# Notebook: a nanobody on the charged face of VapC

## The site and the first contacts

The chemical problem here was one of mixed charge. The chosen face of the target put basic and acidic side chains close together, with small greasy patches between them, so a binder had to answer each charge with its opposite and still fill the apolar gaps. The target was the ribonuclease VapC from Saprospirales, and VapC proteins are best known as the toxins of bacterial toxin-antitoxin pairs. The binder was a nanobody, numbered sequentially along the chain.

All structures and outcomes here are computed, not measured: each reported effect rests on an interface score from a structure prediction model.

Target sequence: MKRIVLDTNAYAALTKGEIAIKGVIENADQVILPVFVLAELLFGFKNGSQEQANTVLLDNFIQLPGVSVYHSTNETAQIYADLAFELKQIGKPTPSNDIWIAACAIETGSVIITYDRHFLNIAKARIWQELR

Starting nanobody: QVQLQESGGGLVQAGGSLRLSCAASGSVRSINVMDWDRQAPGKQRELVATIFSDGSTNYADSVKGRFTISRDNAKNTVYLQMNSLKPEDTAVYYCNAVIWTLSGDVGEYWGQGTQVTVSS

Co-folded model of the target and the binder:
Amino acid sequence: MKRIVLDTNAYAALTKGEIAIKGVIENADQVILPVFVLAELLFGFKNGSQEQANTVLLDNFIQLPGVSVYHSTNETAQIYADLAFELKQIGKPTPSNDIWIAACAIETGSVIITYDRHFLNIAKARIWQELR
Amino acid sequence: QVQLQESGGGLVQAGGSLRLSCAASGSVRSINVMDWDRQAPGKQRELVATIFSDGSTNYADSVKGRFTISRDNAKNTVYLQMNSLKPEDTAVYYCNAVIWTLSGDVGEYWGQGTQVTVSS
């Protein structure tokens, strides 16, 4: 895959050494971490007992070639509004951060690498087909 | 309709410079992502440089420090400045874009390519 977006749980799976996630990340040309995923990871690190070590590990990951944080744009916000409206119309409540992550992925033409079933309700999103 | 057109390729001696252009035309609301890819004969496509709509950029290790991607939103054009060219940079260079169209769709578009040849 040319470009992928990592959800929070996909990053967590990578740090646990899951082979399928490692494979998809290593074979991607670009790995995008939406700023909303960064926020969730940093918050989770503050709630745990290993904040400093986990922050260093994340910094090292972001420094890898082809890995970047996506800061979002006014276009991200417009896509978010469309997605949130569509999800409301079909009665599928979705956490706002998941909608932001999907908006980033749609904006950048990326495949979403996630274990979160909420993304399956977003028809425009491209989801990792090998999600076990 | 959206079309991408590359220009600026040619023959240059090693150590020289070229500037590639990729102009987007047609039903463009925004250019969300613009990539430069390259493919040498008998080799796989390689992603060379990317510019995102948030202004961030990314480069392949093989070109980092030598190539610079930039954009001119007024002209719907993205540039690749290629300095310190090496024979290994010889390839067909393609622009690729993720474009938000006026109809509301987000799609991927490719140009036809421009040849870059670096002689030793």

On the target, K2, R3, K124 and R126 supplied positive charge, while D29, E75, D82 and E107 supplied negative charge. I32, Y70, I79 and I106 offered apolar surface. In the starting model, the binder's D35 and D37 paired with the target's K2, and D35 also reached R3. The binder's F52 sat among target residues R3, I32, Y70 and T108, and its W100 lay against E75, Q78 and I79. This was the first working design.

## CDR2 and the centre of the paratope

The first variant carried S56N, a change in CDR2. If S56N were tested, it should come out about level with the working design. S56 had made no steady contact with the target, whereas N56 hydrogen-bonded to the backbone of target V69. One added polar contact at the rim was perhaps too little to matter. The change was not carried forward.

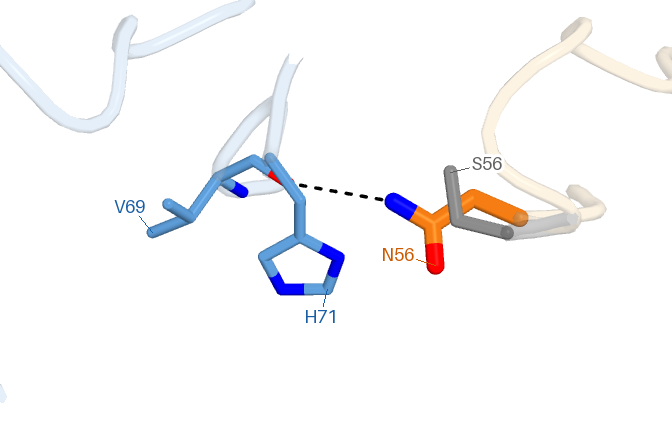
Close-up of S56N near target residues V69 and H71, with the old side chain in gray, the new one in orange and the target's residues in blue. The close-ups each come from a single predicted structure, whose polar contacts are dashed; the description keeps to bonds found in a majority of the models.

Next came F52Y, also in CDR2. For the F52Y variant, the predicted strength of binding shrank sharply. F52 had packed on target residues R3, I32, Y70 and T108; with Y52 the model gave no placement that could be trusted. The two side chains differ by one hydroxyl, so a likely reason is that this packed spot poorly tolerates the extra polar group. F52 stayed.

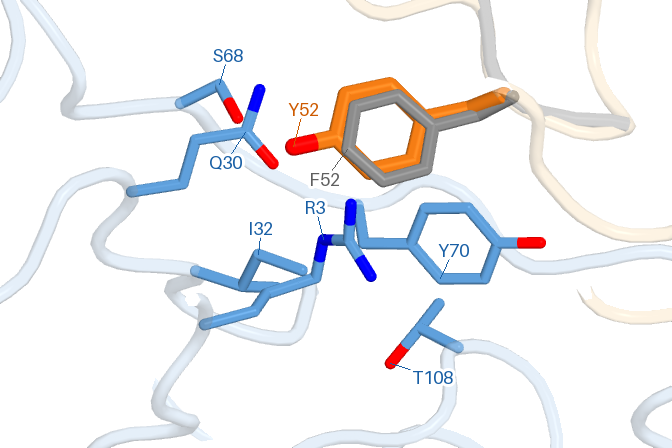
Close-up of F52Y, laid onto the earlier design's pose, with target residues R3, Q30, I32, S68, Y70 and T108.

The following variant joined V33Y and D35W in CDR1 with S53F in CDR2. As far as binding the target goes, the trio was predicted to be strongly detrimental. V33 had packed on the target's R3 and T108, D35 had formed salt bridges with K2 and R3, and S53 had hydrogen-bonded to Y70 and E107. None of the three aromatic replacements settled into a reliable position. Loss of the acid facing two basic residues may have contributed, but the changes were not separated. All three were dropped.

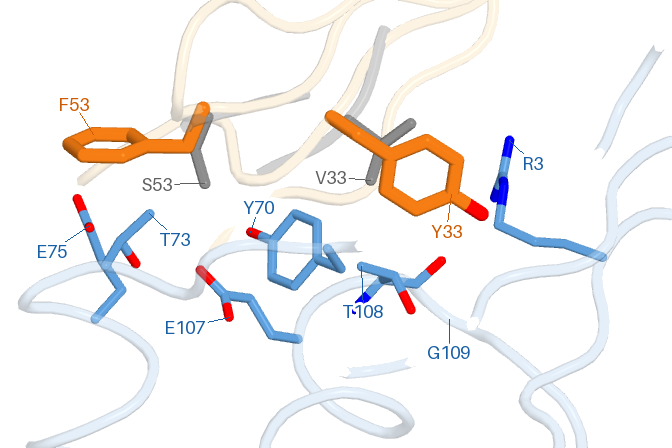
Close-up of S53F and V33Y, laid onto the earlier design's pose, with target residues R3, Y70, T73, E75, E107, T108 and G109.

D54N swapped a CDR2 acid for its neutral amide. D54N seemed to enhance predicted affinity, by a plain margin. N54 kept the packing on target Y70 and the hydrogen bond to the backbone of H71, though it gave up packing on H71 itself. Elsewhere, N32 lost its hydrogen bond to the E107 backbone, and D35 and T50 lost some packing. The contacts therefore do not explain the gain; one inference is that a neutral side chain is less costly to bury than a charged one. N54 entered the working design.

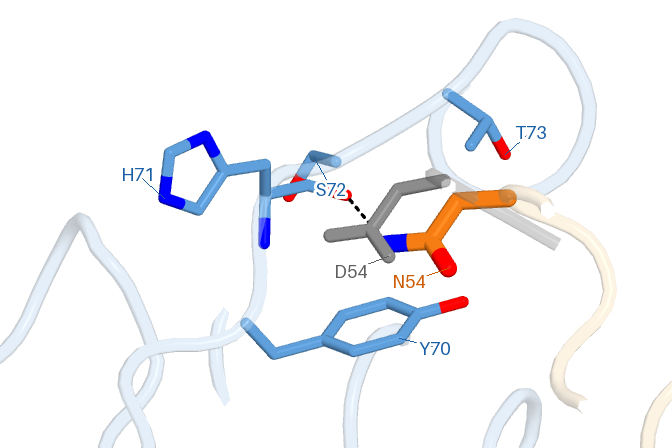
Close-up of D54N with target residues Y70, H71, S72 and T73.

## CDR1, CDR3 and the target's helices

One variant combined D35V in CDR1 with V98L and E108L in CDR3. If the trio were tested, it should come out far behind the working design. D35 had been paired with target K2 and R3, V98 had packed on G109, and E108 had only grazed R126. None of the new side chains had a dependable placement. Valine cannot replace the charge that D35 offered, which may be part of the reason, but the trio does not isolate it. The working design was unchanged.

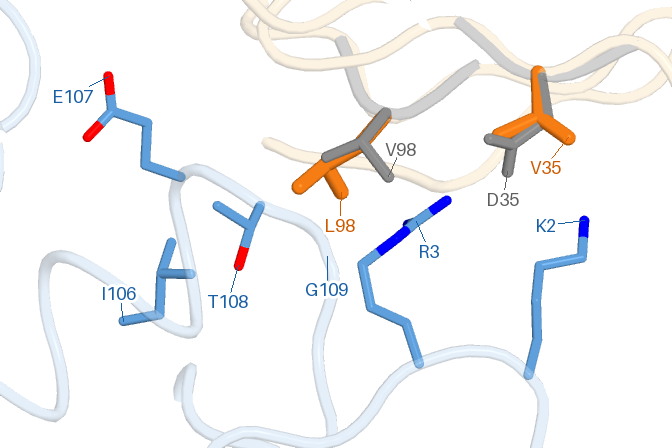
Close-up of V98L and D35V, laid onto the earlier design's pose, with target residues K2, R3, I106, E107, T108 and G109.

V33Y returned, this time with N54M in CDR2. For the V33Y and N54M variant, the predicted strength of binding shrank by a large amount. V33 had packed on target T108, while N54 had packed on Y70 and hydrogen-bonded to the H71 backbone. Neither replacement was placed with confidence. Methionine lacks the amide needed for that hydrogen bond, and tyrosine is much larger than valine; either could have hurt. Neither was kept.

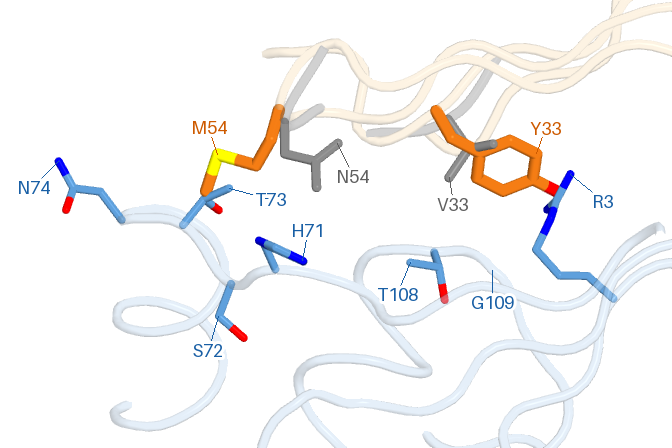
Close-up of V33Y and N54M, laid onto the earlier design's pose, with target residues R3, H71, S72, T73, N74, T108 and G109.

S30V in CDR1 was then paired with W100R in CDR3. As far as binding the target goes, the pair was predicted to be beneficial, by a plain margin. S30 had hydrogen-bonded to target E75, and V30 merely came near it. W100 had packed on E75, Q78 and I79; R100 still packed on E75 and Q78 and added salt bridges with E75 and D82. Opposite charge is a reasonable explanation, though V30's share was unknown. Both changes were carried forward.

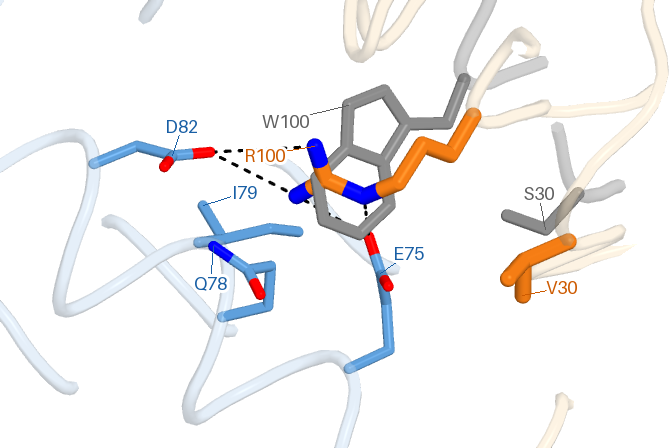
Close-up of W100R and S30V with target residues E75, Q78, I79 and D82.

N54D restored the acid in CDR2, alongside V106P in CDR3. The pair seemed to diminish predicted affinity, and by a large margin. D54 still hydrogen-bonded to the H71 backbone and packed on Y70, and P106 packed on target I106. Around them, L47 lost packing on K2, T50 lost a hydrogen bond to R3, and N58 lost packing on Q30. Those losses seem small for such a drop, so the contacts do not fully explain it. The working design kept N54 and V106.

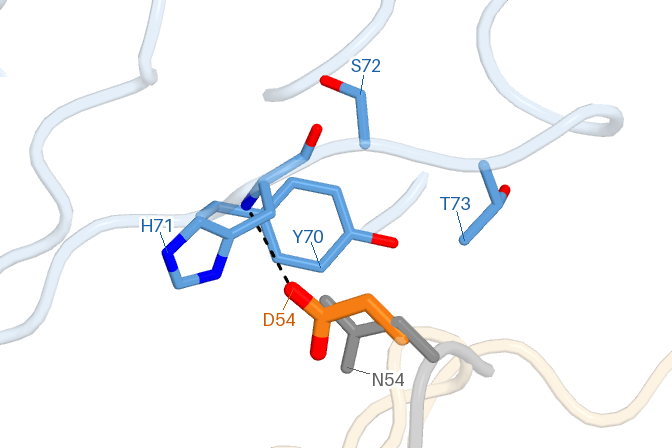
Close-up of N54D with target residues Y70, H71, S72 and T73.

## Around E107

S53E placed an acid in CDR2. If S53E were tested, it should come out behind the working design, by a plain margin. S53 had hydrogen-bonded to target E107; E53 instead set a second negative charge close to it. Repulsion between the two acids is the simplest inference. S53 remained.

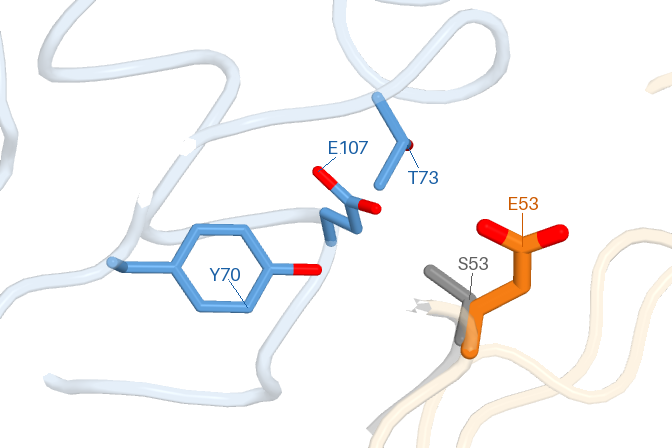
Close-up of S53E with target residues Y70, T73 and E107.

Another variant joined N32A in CDR1, S53R in CDR2 and V106T in CDR3. For this trio, the predicted strength of binding shrank greatly. N32 had packed on the target's E75 and E107, but A32 only skimmed the surface. R53 gained a salt bridge with E75, while T106 made just slight contact with K124 and R126. The whole binder also shifted, so no one change can be blamed; the new salt bridge evidently did not compensate. All three were dropped.

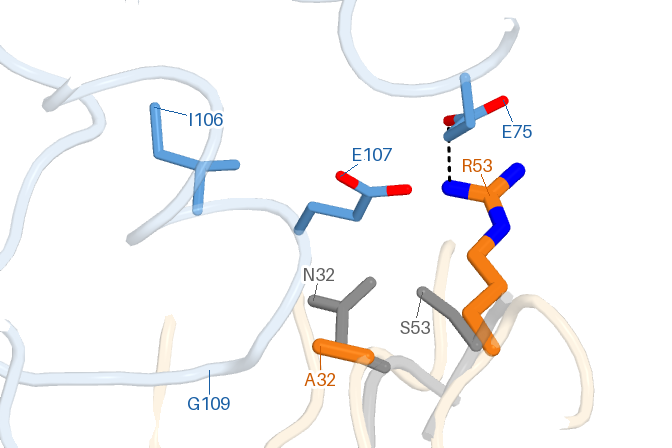
Close-up of N32A and S53R, with the old binder laid onto the new pose, and target residues E75, I106, E107 and G109.

S53R came back with V33T in CDR1 and S56N in CDR2. As far as binding the target goes, this trio was predicted to be beneficial, by a plain margin. T33 kept V33's packing on target T108 and added a hydrogen bond to the E107 backbone. R53 exchanged the serine's hydrogen bond to E107 for packing on T73 and E107, and N56 lay loosely near V69 and H71. T33's added hydroxyl and R53's positive charge beside an acid both suit the site, but the credit stays shared. All three joined the working design.

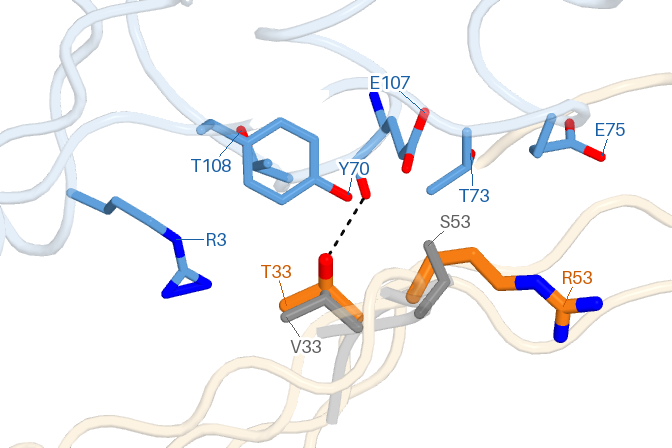
Close-up of S53R and V33T with target residues R3, Y70, T73, E75, E107 and T108.

## The CDR2 rim and its neighbors

T33S in CDR1 was tried with N54W in CDR2. The pair seemed to diminish predicted affinity, and heavily. T33 had hydrogen-bonded to the E107 backbone and packed on target T108; N54 had packed on Y70 and bonded to the H71 backbone. The model could place neither new side chain reliably. Tryptophan's bulk at a site held by a small amide is the likelier problem, though the pair leaves that unproven. T33 and N54 stayed.

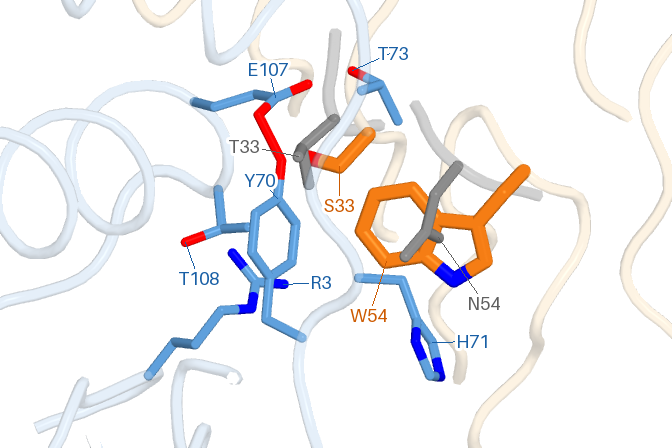
Close-up of N54W and T33S, laid onto the earlier design's pose, with target residues R3, Y70, H71, T73, E107 and T108.

R53H and N56L in CDR2 were combined with G104K in CDR3. If the trio were tested, it should come out about level with the working design. H53 packed on target T73 and E75 instead of T73 and E107, L56 grazed S68, V69 and Y70, and K104 found no steady partner. N32 gained a hydrogen bond to E75, while R100 lost its salt bridge with D82. Gains and losses may have offset one another. None of the three was adopted.

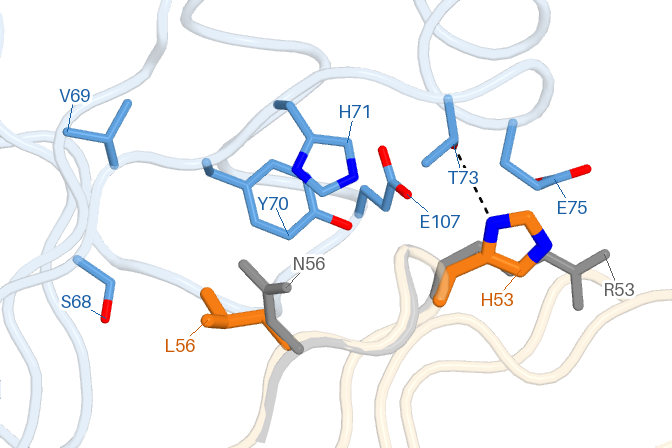
Close-up of R53H and N56L with target residues S68, V69, Y70, H71, T73, E75 and E107.

## The basic cluster and the acidic helix

T33V in CDR1 was joined by R100Y and V106T in CDR3. For this trio, the predicted strength of binding shrank sharply. V33 kept packing on target T108 but lost the hydrogen bond to the E107 backbone. Y100 left E75, Q78 and D82 and packed on K124 instead, while T106 bonded to the K124 backbone. The binder shifted as well. Losing the arginine's charge opposite two acids is a plausible cause, but not an isolated one. The working design stood.

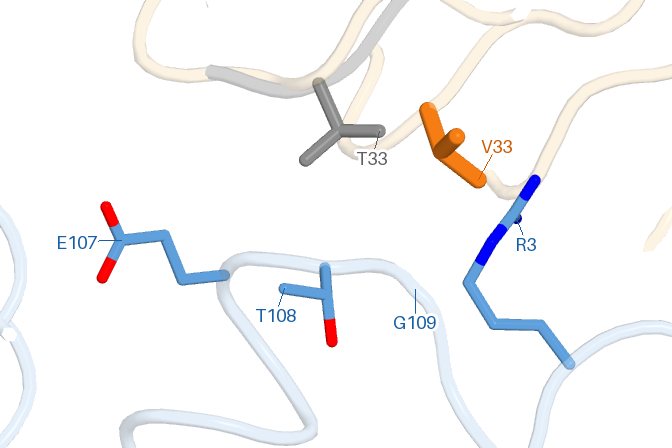
Close-up of T33V with target residues R3, E107, T108 and G109.

D35Y in CDR1 was paired with E108S in CDR3. As far as binding the target goes, the pair was predicted to be detrimental, by a plain margin. Y35 packed on target R3 and hydrogen-bonded to Q30 and the T108 backbone, but D35's salt bridges with K2 and R3 were gone. S108 also lost E108's salt bridge with R126. Two acids facing basic residues had been removed, which fits the decline. Both original residues stayed.

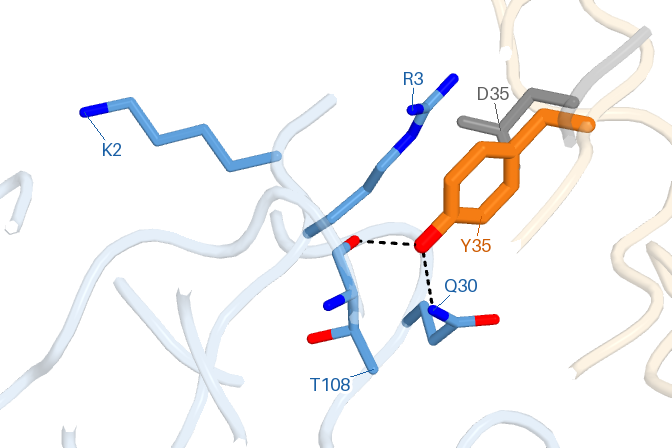
Close-up of D35Y with target residues K2, R3, Q30 and T108.

D35E kept the charge in CDR1, and N54L came with it in CDR2. The pair seemed to diminish predicted affinity by a large margin. E35 still formed salt bridges with target K2 and R3, though it no longer packed on K2. L54 packed on T73 but lost both the Y70 packing and the hydrogen bond to the H71 backbone. Leucine's inability to make that bond may matter most, but the pair cannot settle it. Neither change was kept.

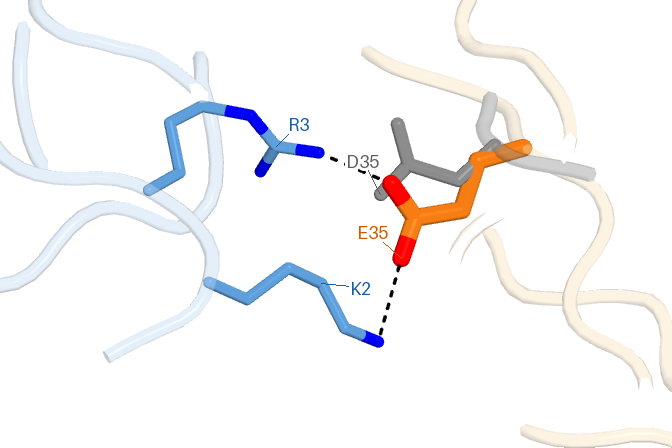
Close-up of D35E with target residues K2 and R3.

R100W, alone, returned the CDR3 position to its starting residue. If R100W were tested, it should come out far behind the working design. R100 had packed on target E75 and Q78 and formed salt bridges with E75 and D82; W100 only brushed D82. N32 also lost packing on E75, and R53 lost packing on T73. With no other change present, the drop points to the value of positive charge here. R100 stayed.

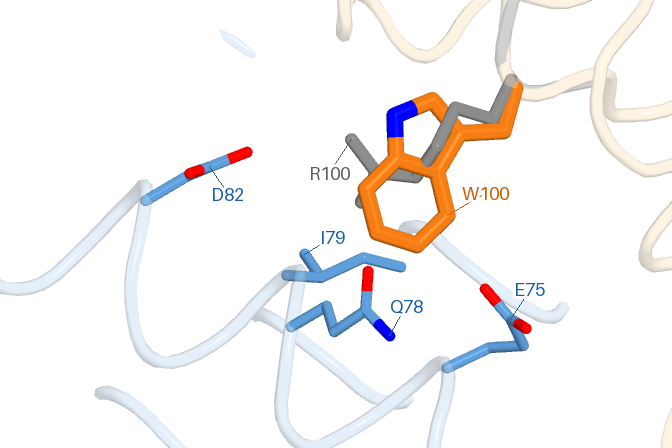
Close-up of R100W with target residues E75, Q78, I79 and D82.

T33V in CDR1, N54D in CDR2 and R100F in CDR3 were tried together. For this trio, the predicted strength of binding shrank greatly. V33 lost the hydrogen bond to the E107 backbone, D54 made no steady contact, and F100 packed on target E75, I79 and E107 without any salt bridge. R29 and R53 both paired with E75, yet the prediction still fell. The loss of R100's charge fits, but the three effects remain mixed. None was carried forward.

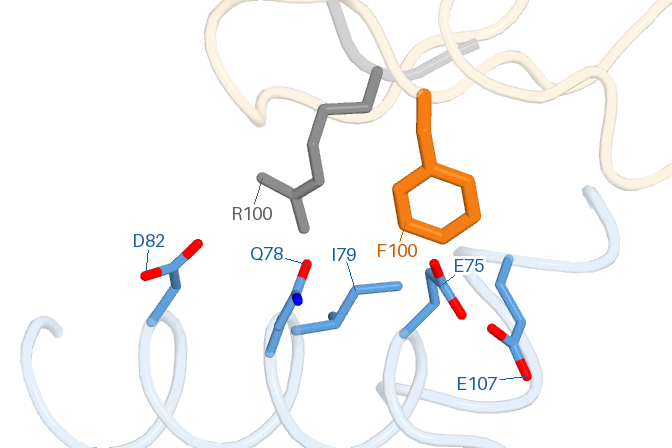
Close-up of R100F with target residues E75, Q78, I79, D82 and E107.

## The final interface

The best design overall was the one set by V33T, S53R and S56N, on top of the earlier D54N, S30V and W100R. It was predicted to be far better than the start, with a confidently modelled interface.

Final nanobody: QVQLQESGGGLVQAGGSLRLSCAASGSVRVINTMDWDRQAPGKQRELVATIFRNGNTNYADSVKGRFTISRDNAKNTVYLQMNSLKPEDTAVYYCNAVIRTLSGDVGEYWGQGTQVTVSS

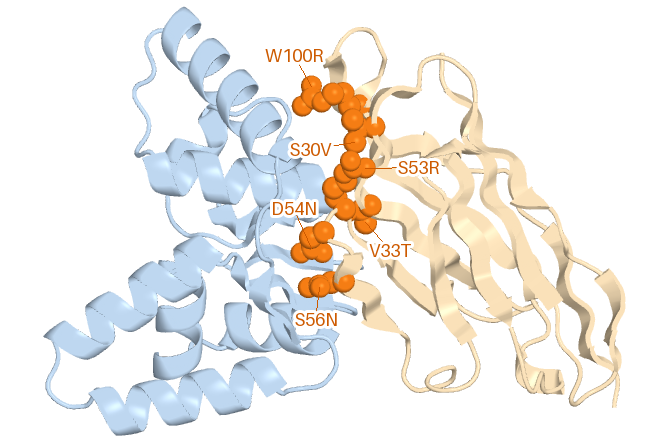
The whole final complex, with the target in pale blue, the binder in pale orange and the side chains that differ from the start as orange spheres.

## What this target wants from a binder

The predictions favor matching the target's charges first. Position 100 should carry a positive side chain toward E75 and D82: arginine did, and tryptophan in its place was much worse on its own. Tyrosine and phenylalanine also failed there, though in company. Positions 35 and 37 favor acids toward K2 and R3. Every replacement of D35 fell behind, but always alongside other changes, and glutamate kept the salt bridges without rescuing its pair.

Position 52 favors phenylalanine in its packed spot, since even tyrosine was costly. Position 54 favors asparagine, a small neutral side chain that bonds to the H71 backbone. Replacing the original aspartate helped on its own; methionine, tryptophan, leucine and a return to aspartate appeared only in variants that lost.

Near E107, position 53 should avoid negative charge. Arginine is acceptable there, but it appeared in one losing trio as well as the winning one. Threonine looks suitable at position 33, where it can both pack and hydrogen-bond, although its own contribution was never isolated. Position 56 seems tolerant and offers little leverage. The separate effects of V30, N32, V98, V106 and E108 remain open.